Editing a nanobody against a MuT/NUDIX protein

The target, a MuT/NUDIX protein: MLKIRKRRRSTAIIETPRGILVVAGRRGLYVLPGGGTNKGESITQAIVRELKEETGLIVTGARFLFEHAGHVQRAYSGIYFKDYHTVYLIKASGIARPLNEVKYINYYSPDSEIKLSRTTKEIIDRFYEFKRTII

The starting nanobody, numbered sequentially along the chain like the target: QVQLVESGGGLVQAGGSLRLSCAASGITSRITFMGWYRQAPGKERELVAGIQNFADSTYYADSVKGRFTISRDNAKNTVYLQMNSLKPEDTAVYYCAADIFTYDFKDYWGQGTQVTVSS

This is the structural model for those sequences.
Amino acid sequence: MLKIRKRRRSTAIIETPRGILVVAGRRGLYVLPGGGTNKGESITQAIVRELKEETGLIVTGARFLFEHAGHVQRAYSGIYFKDYHTVYLIKASGIARPLNEVKYINYYSPDSEIKLSRTTKEIIDRFYEFKRTII
Amino acid sequence: QVQLVESGGGLVQAGGSLRLSCAASGITSRITFMGWYRQAPGKERELVAGIQNFADSTYYADSVKGRFTISRDNAKNTVYLQMNSLKPEDTAVYYCAADIFTYDFKDYWGQGTQVTVSS
């Protein structure tokens, strides 16, 4: 029987004139910024903290968009896990820069040649679909 | 329509104090953020302090921590910036800004109030 650890992730879409902010570690695979919630922390508080830690950005607005289930993944330890993303549209102040575990920052648009994780691509595609139905 | 009106700027000696006020009128939706930016001549505008209603948190720039205090009077839709231990580098035009709960994050800006700190 396959045991899958479930992880809740806060995930930020930050739309700028240059595109959607994405971040990468040393491997150069771009993901949306965000992370897990600390004990006693709300999801919006986690987003405020994670954005500051990863990019130095100061969150000034947060709006829930949708929930998105990631794919089953295997850790090097052999444990299987699946991330569950609570996706927020984020407004932020400041200039993003790579901090701590983040080594690269980029801005994704449909014509970009940026290497995205599978889940990040799916979330961004859903966001663009969401915008089309509003307009 | 939505208007933000700043007051309380002026000339003050280093080490002195000032209190800025920003009154919001014409609000028809929930305010998600209110705060203060400042811009000195030839410099980029920077966020100084803010109340992040969406997360029940406050922000202070490192350069003002322990000296400035932001507060809010919800009944009046007014935010205050108490500025203590003022330094010449605090000299700037101070702008109030507010973000309103919308899909596009409508933001609004005041006209600005000059703060000048002399040595």
């Amino acid at each position: 029987m396959l045991k899958i650890r479930k992880r809740r992730r806060s995930t930020a879409i930050i739309e700028t004139p240059r595109g959607i902010l994405v971040v990468a570690g040393r491997r150069g695979l771009y993901v949306l910024p965000g992370g897990g919630t600390n004990k006693g922390e709300s999801i919006t508080q986690a987003i405020v903290r994670e954005l500051k830690e990863e990019t130095g950005l100061i969150v000034t607005g947060a709006r829930f968009l949708f929930e998105h289930a990631g794919h089953v993944q295997r850790a090097y330890s052999g444990i299987y896990f699946k991330d569950y993303h609570t996706v927020y549209l984020i407004k932020a102040s400041g200039i993003a820069r790579p901090l701590n575990e983040v080594k690269y920052i980029n801005y994704y648009s449909p014509d970009s040649e940026i290497k995205l994780s599978r889940t990040t691509k799916e979330i961004i595609d859903r966001f663009y679909e969401f915008k089309r139905t509003i307009i | 329509q939505v208007q933000l009106v700043e007051s309380g700027g002026g000339l003050v000696q280093a080490g002195g104090s000032l209190r800025l006020s920003c009154a919001a009128s014409g609000i028809t939706s929930r305010i998600t953020f209110m705060g203060w930016y400042r811009q000195a001549p030839g410099k980029e505008r920077e966020l100084v302090a803010g109340i992040q209603n969406f997360a029940d948190s406050t922000y202070y720039a490192d350069s003002v921590k322990g000296r400035f205090t932001i507060s809010r009077d919800n009944a009046k839709n007014t935010v205050y910036l108490q500025m203590n231990s003022l330094k010449p580098e605090d000299t700037a035009v101070y702008y109030c800004a507010a973000d309103i709960f919308t899909y596009d994050f409508k933001d609004y800006w005041g006209q600005g109030t000059q703060v000048t700190v002399s040595s």

All structures and changes in binding described here were computed, and none was measured.

Step 1. The edits Q52L and Y103R, made in the starting design, gave a large loss of predicted affinity. In CDR2, Q52 had hydrogen-bonded to the backbone of target V59, which leucine cannot do with its side chain. In CDR3, Y103 had packed against target R63, F130 and I134, whereas arginine lost F130 but formed hydrogen bonds involving R63 and I134. The new bonds apparently did not offset the losses, and the starting design remained the incumbent.

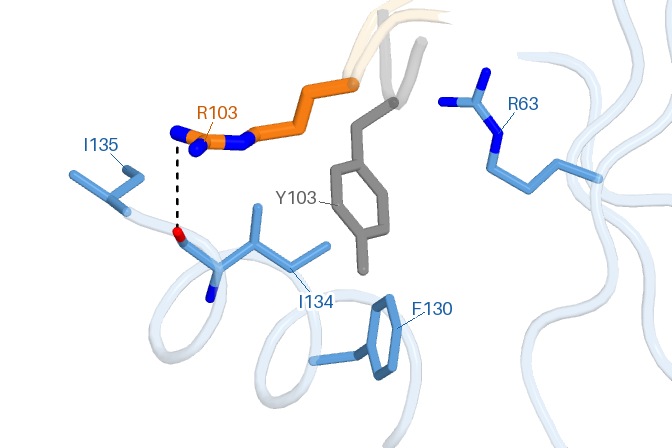
Y103R beside target R63, F130, I134 and I135, with the old side chain in gray, the new one in orange and target residues in blue. Here and below, any dashes link polar atoms that lie close in one sampled model; only those that persist from model to model count as bonds in the text.

Step 2. With Y59W and F105L, the modelled association seemed to deteriorate sharply. Y59 in CDR2 had rested on target I58. F105 in CDR3 had covered two target strand segments, G61 to R63 and L89 to K91. The variant could not be placed reliably, so its contacts were unknown. Leucine may have been too small for so broad a patch, or tryptophan too bulky at 59.

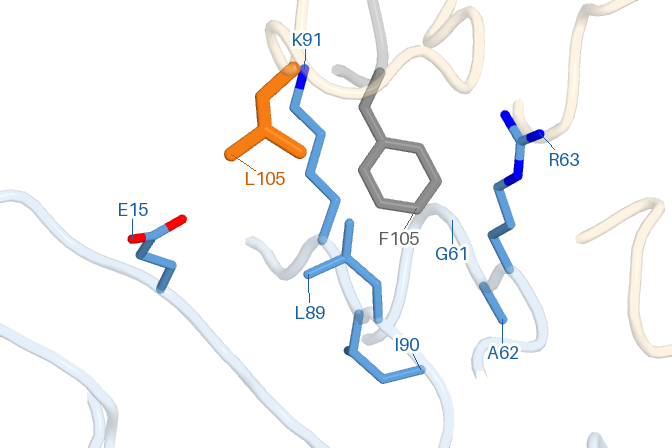
F105L with target G61 to R63 and L89 to K91.

Step 3. With F54W and D107E, the binder was predicted to hold the target far less firmly. F54 in CDR2 had sat between helix residue V48 and strand residues V59 to A62 of the target, while D107 in CDR3 had formed a salt bridge with target K91. No dependable pose emerged. Both edits preserved chemical character but added size, which a close fit might not accommodate.

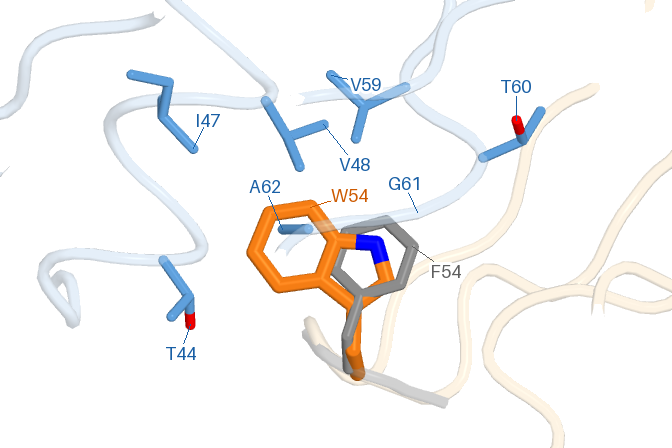
F54W with target T44, V48 and V59 to A62.

Step 4. After F33K and Y103W, predicted affinity fell steeply. F33 in CDR1 had packed on target T60, and Y103 on target R63, F130 and I134. The binding mode became uncertain. Trading a flat ring for a flexible, charged lysine could have spoiled the packing on T60, although the larger ring at 103 could also have contributed.

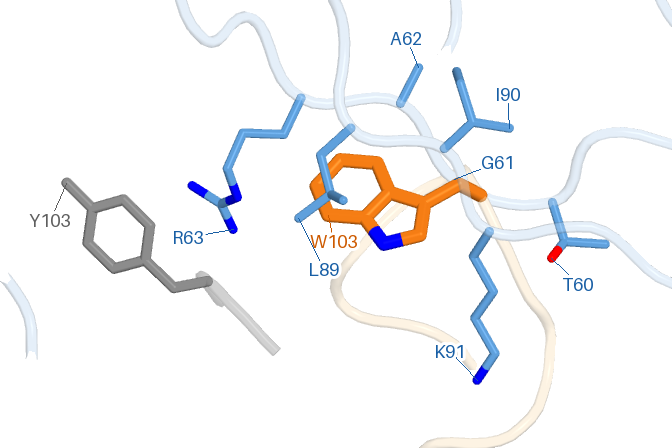
Y103W, laid onto the earlier design's pose, with target G61 to R63 and L89 to K91.

Step 5. Put simply, F33Q and F101E made the binder stick much less tightly in the prediction. They removed the rings that had lain against target T60 and, from CDR3, target R63. Glutamate might have been expected to pair with that arginine, but the model found no convincing arrangement. A complementary charge was not enough to rescue this pair of edits.

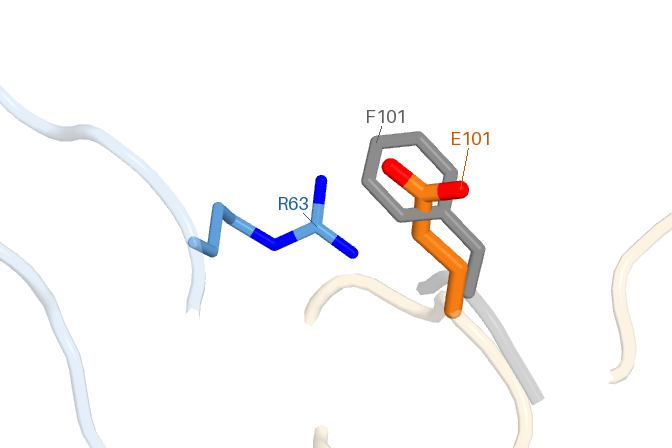
F101E, laid onto the earlier design's pose, with target R63.

Step 6. The pair Q52L and D107E was predicted to be strongly affinity-reducing. E107 kept the salt bridge to target K91, but the backbone hydrogen bond from binder F105 to that lysine disappeared. L52 only grazed target V48 and V59. As in step 1, the bond to the V59 backbone was gone, suggesting that this site favored a polar partner.

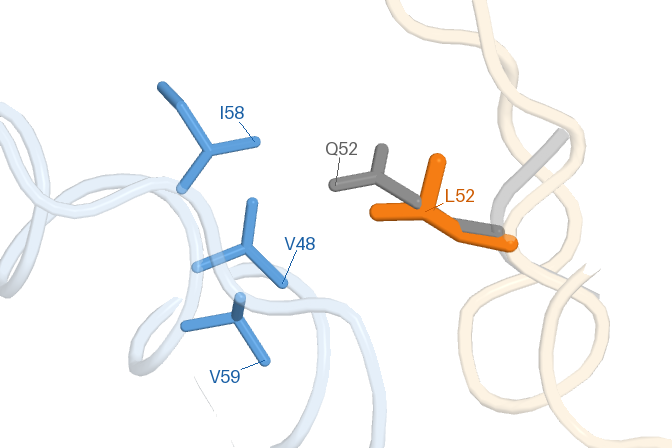
Q52L with target V48, I58 and V59.

Step 7. The variant carrying Y59M and F101Y showed a large computed loss of affinity. Methionine still packed on target I58, and tyrosine still packed on target R63. The contacts did not explain the drop, and the incumbent was retained.

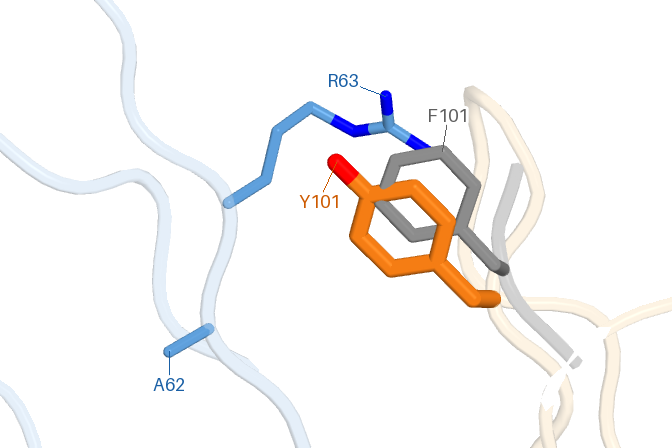
F101Y with target A62 and R63.

Step 8. With F33T and F54T, the predicted association appeared to weaken greatly, and no trustworthy pose was found. The two phenylalanines had both touched target T60, with F54 reaching on toward V48 and A62. Short, branched threonines would probably have left much of that surface uncovered.

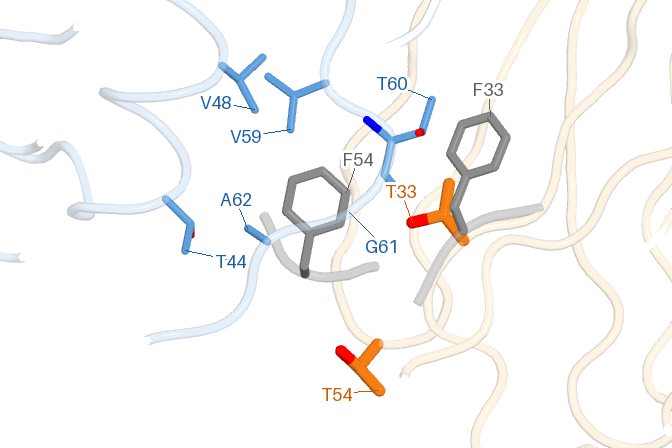
F54T and F33T, laid onto the earlier design's pose, with target T44, V48 and V59 to A62.

Step 9. With Y59L and F101L, the modelled binder held the target less firmly. The leucines kept the contacts with target I58 and R63, and binder Y103 gained a backbone hydrogen bond to R63. However, target K91 lost both its salt bridge to D99 and its hydrogen bond to the F105 backbone, and binder A55 no longer packed on target Q45. The smaller side chains may have shifted the fit elsewhere.

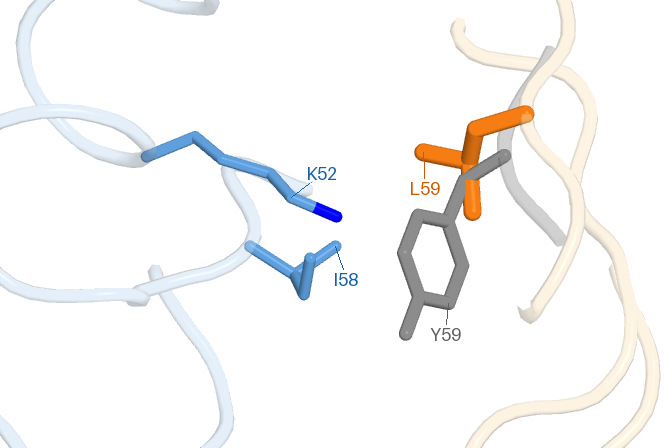
Y59L with target K52 and I58.

Step 10. Following F33R and Y59R, expected affinity decreased substantially. Rings that had packed on target T60 and I58 became long, positively charged side chains, and the complex could not be modelled with confidence. Neither target residue offers a countercharge, and nearby K52 and K91 on the target are themselves positive, so the chemistry was plausibly mismatched. The starting design was still the incumbent.

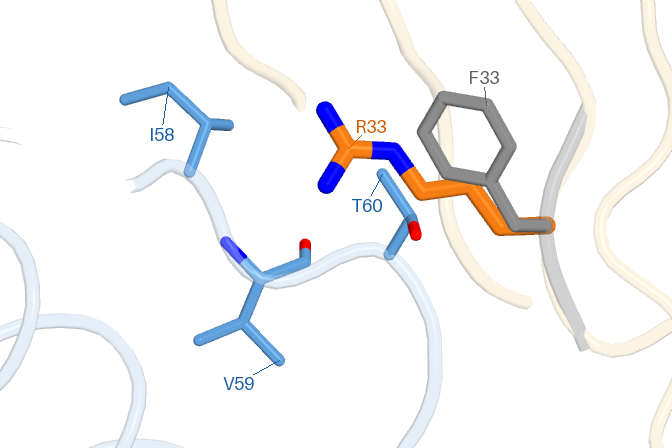
F33R, laid onto the earlier design's pose, with target I58, V59 and T60.

Step 11. F33H and F105W made the binder stick more tightly, according to the prediction. H33 preserved ring packing on target T60. W105 covered target G61, A62 and L89 to K91, giving up the R63 contact and the backbone bond to K91 but hydrogen-bonding to the L89 backbone. Tryptophan offers a wider ring and an NH donor, which may have suited these strands.

Elsewhere, binder T32, Y37 and F54 gained packing on target G61, S93 and T44, respectively, while D99 lost its hydrogen bond to target T60 and Y103 left target I134. Neither edit could be credited alone, and both entered the new incumbent.

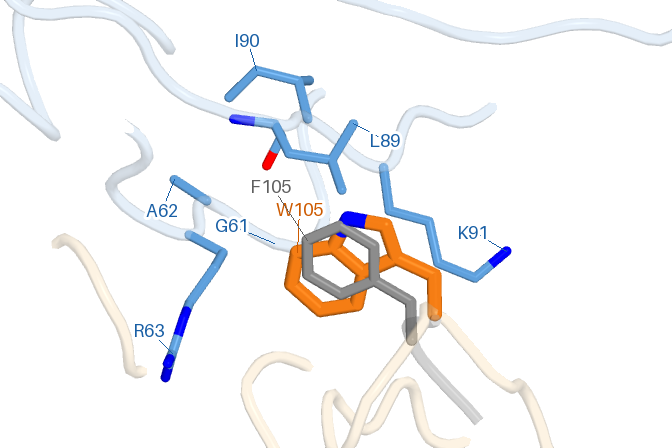
F105W with target G61 to R63 and L89 to K91.

Step 12. N53S together with D99T was affinity-enhancing in the model. Position 53 in CDR2 made no lasting target contact before or after. In CDR3, T99 packed on target T60 and K91 as aspartate had, but without the salt bridge. W105 regained target R63, while binder T32 and D107 lost packing on target G61 and K91, respectively. A small neutral residue may have fitted better at 99, or serine may have helped indirectly through loop shape. Both edits were carried forward.

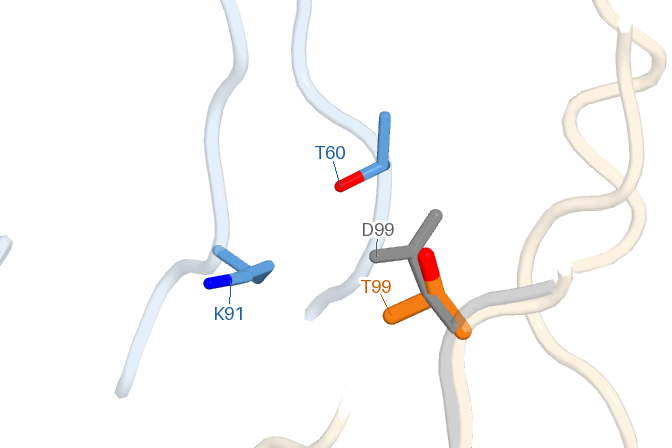
D99T with target T60 and K91.

Step 13. The edits A55G and W105L brought a large predicted loss against this new incumbent, leaving the pose unresolved. A55 in CDR2 had packed on target helix residues T44 and Q45, and glycine removed its methyl group while adding flexibility. Leucine at 105 again replaced a broad ring, as in step 2. The recurrence suggested a need for aromatic surface there, although neither step isolated it.

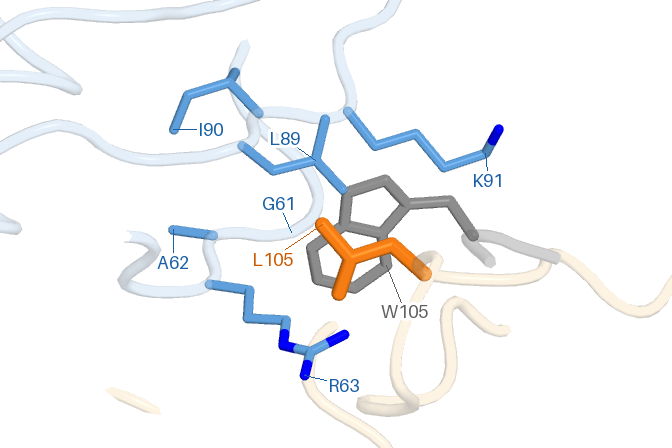
W105L with target G61 to R63 and L89 to K91.

Step 14. With Q52Y and F101Y, the computed association seemed to deteriorate severely, and no credible pose remained. Q52 had bonded to the target V59 backbone, and F101 now packed on target L89 as well as R63. Tyrosine can form hydrogen bonds, but its rigid ring would be unlikely to put a polar group where glutamine had. F101Y had also accompanied the loss in step 7, so either edit could have been responsible.

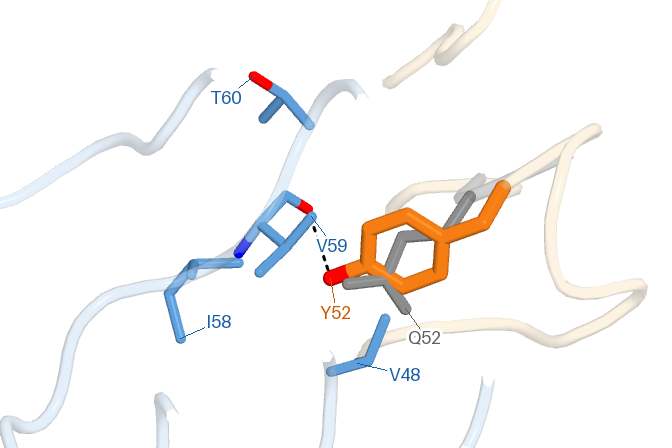
Q52Y with target V48 and I58 to T60.

Step 15. With F54L and Y59S, the binder was expected to grip the target much less firmly. F54 had contacted target T44, V48 and V59 to A62, and Y59 had covered target I58. The variant's placement was unreliable, plausibly because both edits reduced packing surface. Larger, polar and now aliphatic replacements of F54 had all accompanied losses, always alongside another edit.

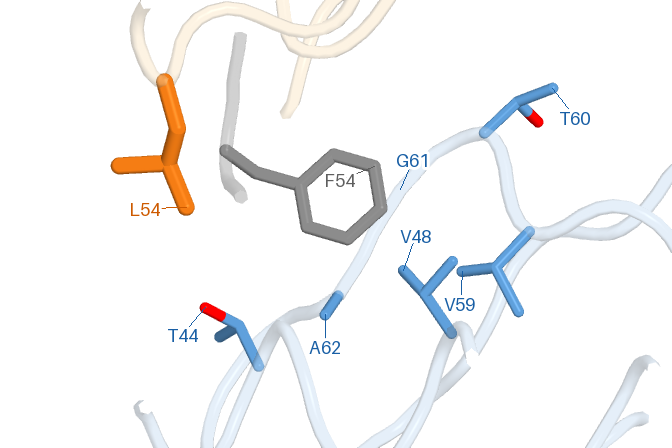
F54L, laid onto the earlier design's pose, with target T44, V48 and V59 to A62.

Step 16. With Y59S and T99S, modelled affinity dropped a long way. S59 still touched target I58, but S99 kept only target K91 and lost T60, suggesting that threonine's methyl group had provided useful packing. The framework residue Y37 lost its hydrogen bond to target S93, and W105 lost target R63. Binder D104 no longer lay near the like-charged target E15, but any relief was apparently insufficient.

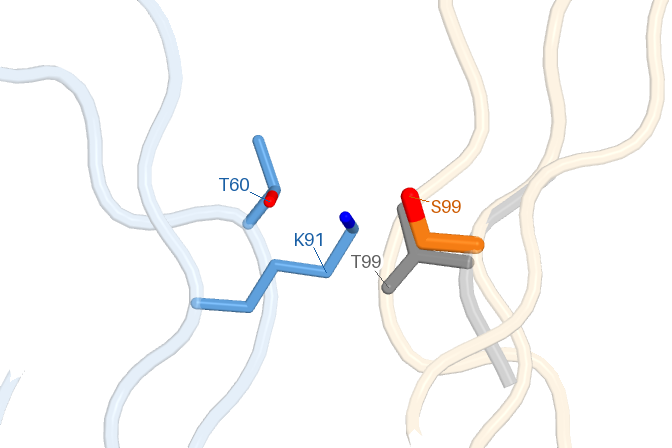
T99S with target T60 and K91.

Step 17. In the prediction, A55V and T99Y made the binder stick far less tightly. Both enlarged small residues that had lain against the target, A55 at T44 and Q45 and T99 at T60 and K91. Crowding was a reasonable explanation, but there was no reliable pose to confirm it. The incumbent from step 12 stood.

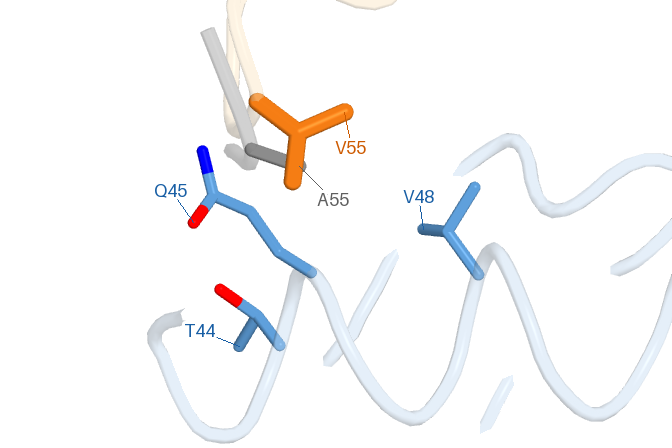
A55V with target T44, Q45 and V48.

Step 18. The CDR1 edits T32N and H33F were predicted to be affinity-enhancing. T32 had hydrogen-bonded to the backbone of target T60, whereas N32 packed on target G61 and bonded to the A62 backbone. The longer amide side chain may have reached a better partner along the strand. Position 33 returned to phenylalanine and continued to pack on T60. Their contributions could not be separated, and both were kept.

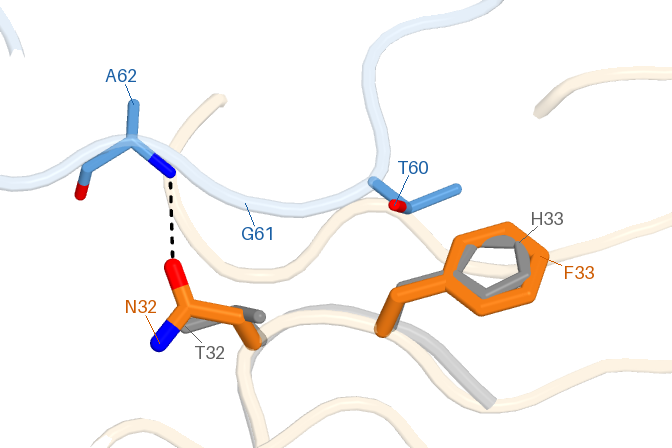
T32N and H33F with target T60, G61 and A62.

This last incumbent was the best design overall. It differed from the start by T32N, N53S, D99T and F105W, had a confidently modelled interface and was predicted to bind far better.

The final sequence: QVQLVESGGGLVQAGGSLRLSCAASGITSRINFMGWYRQAPGKERELVAGIQSFADSTYYADSVKGRFTISRDNAKNTVYLQMNSLKPEDTAVYYCAATIFTYDWKDYWGQGTQVTVSS

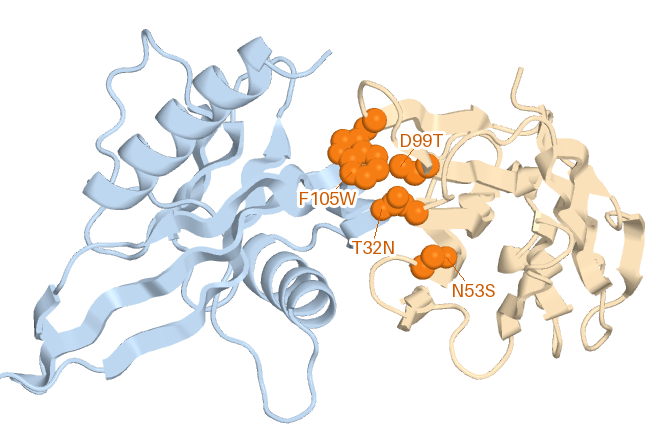
The whole final complex, with the target in pale blue, the binder in pale orange and the side chains that differ from the start as orange spheres.

Against this target, the predictions favored aromatic coverage of the strand segments I58 to R63 and L89 to K91. On the binder, that meant tryptophan at 105 across both segments, phenylalanine at 54 between helix and strand, and rings at 33, 59 and 101 against target T60, I58 and R63. Framework L47 added packing on I58.

The favored polar contacts joined binder Q52 and N32 to the target backbone at V59 and A62, binder Y37 to target S93, and binder D107 to target K91. Small side chains suited binder positions 55 and 99, with alanine against the target helix and threonine against T60 and K91.

The predictions disfavored charged or non-aromatic replacements for the interface rings, loss of the amide at 52, and either enlarging or trimming A55 and T99. Even conservative edits such as F54W, F101Y and D107E appeared only in variants predicted to bind more weakly. Because every step changed two residues, these preferences remain inferences from pairs of edits.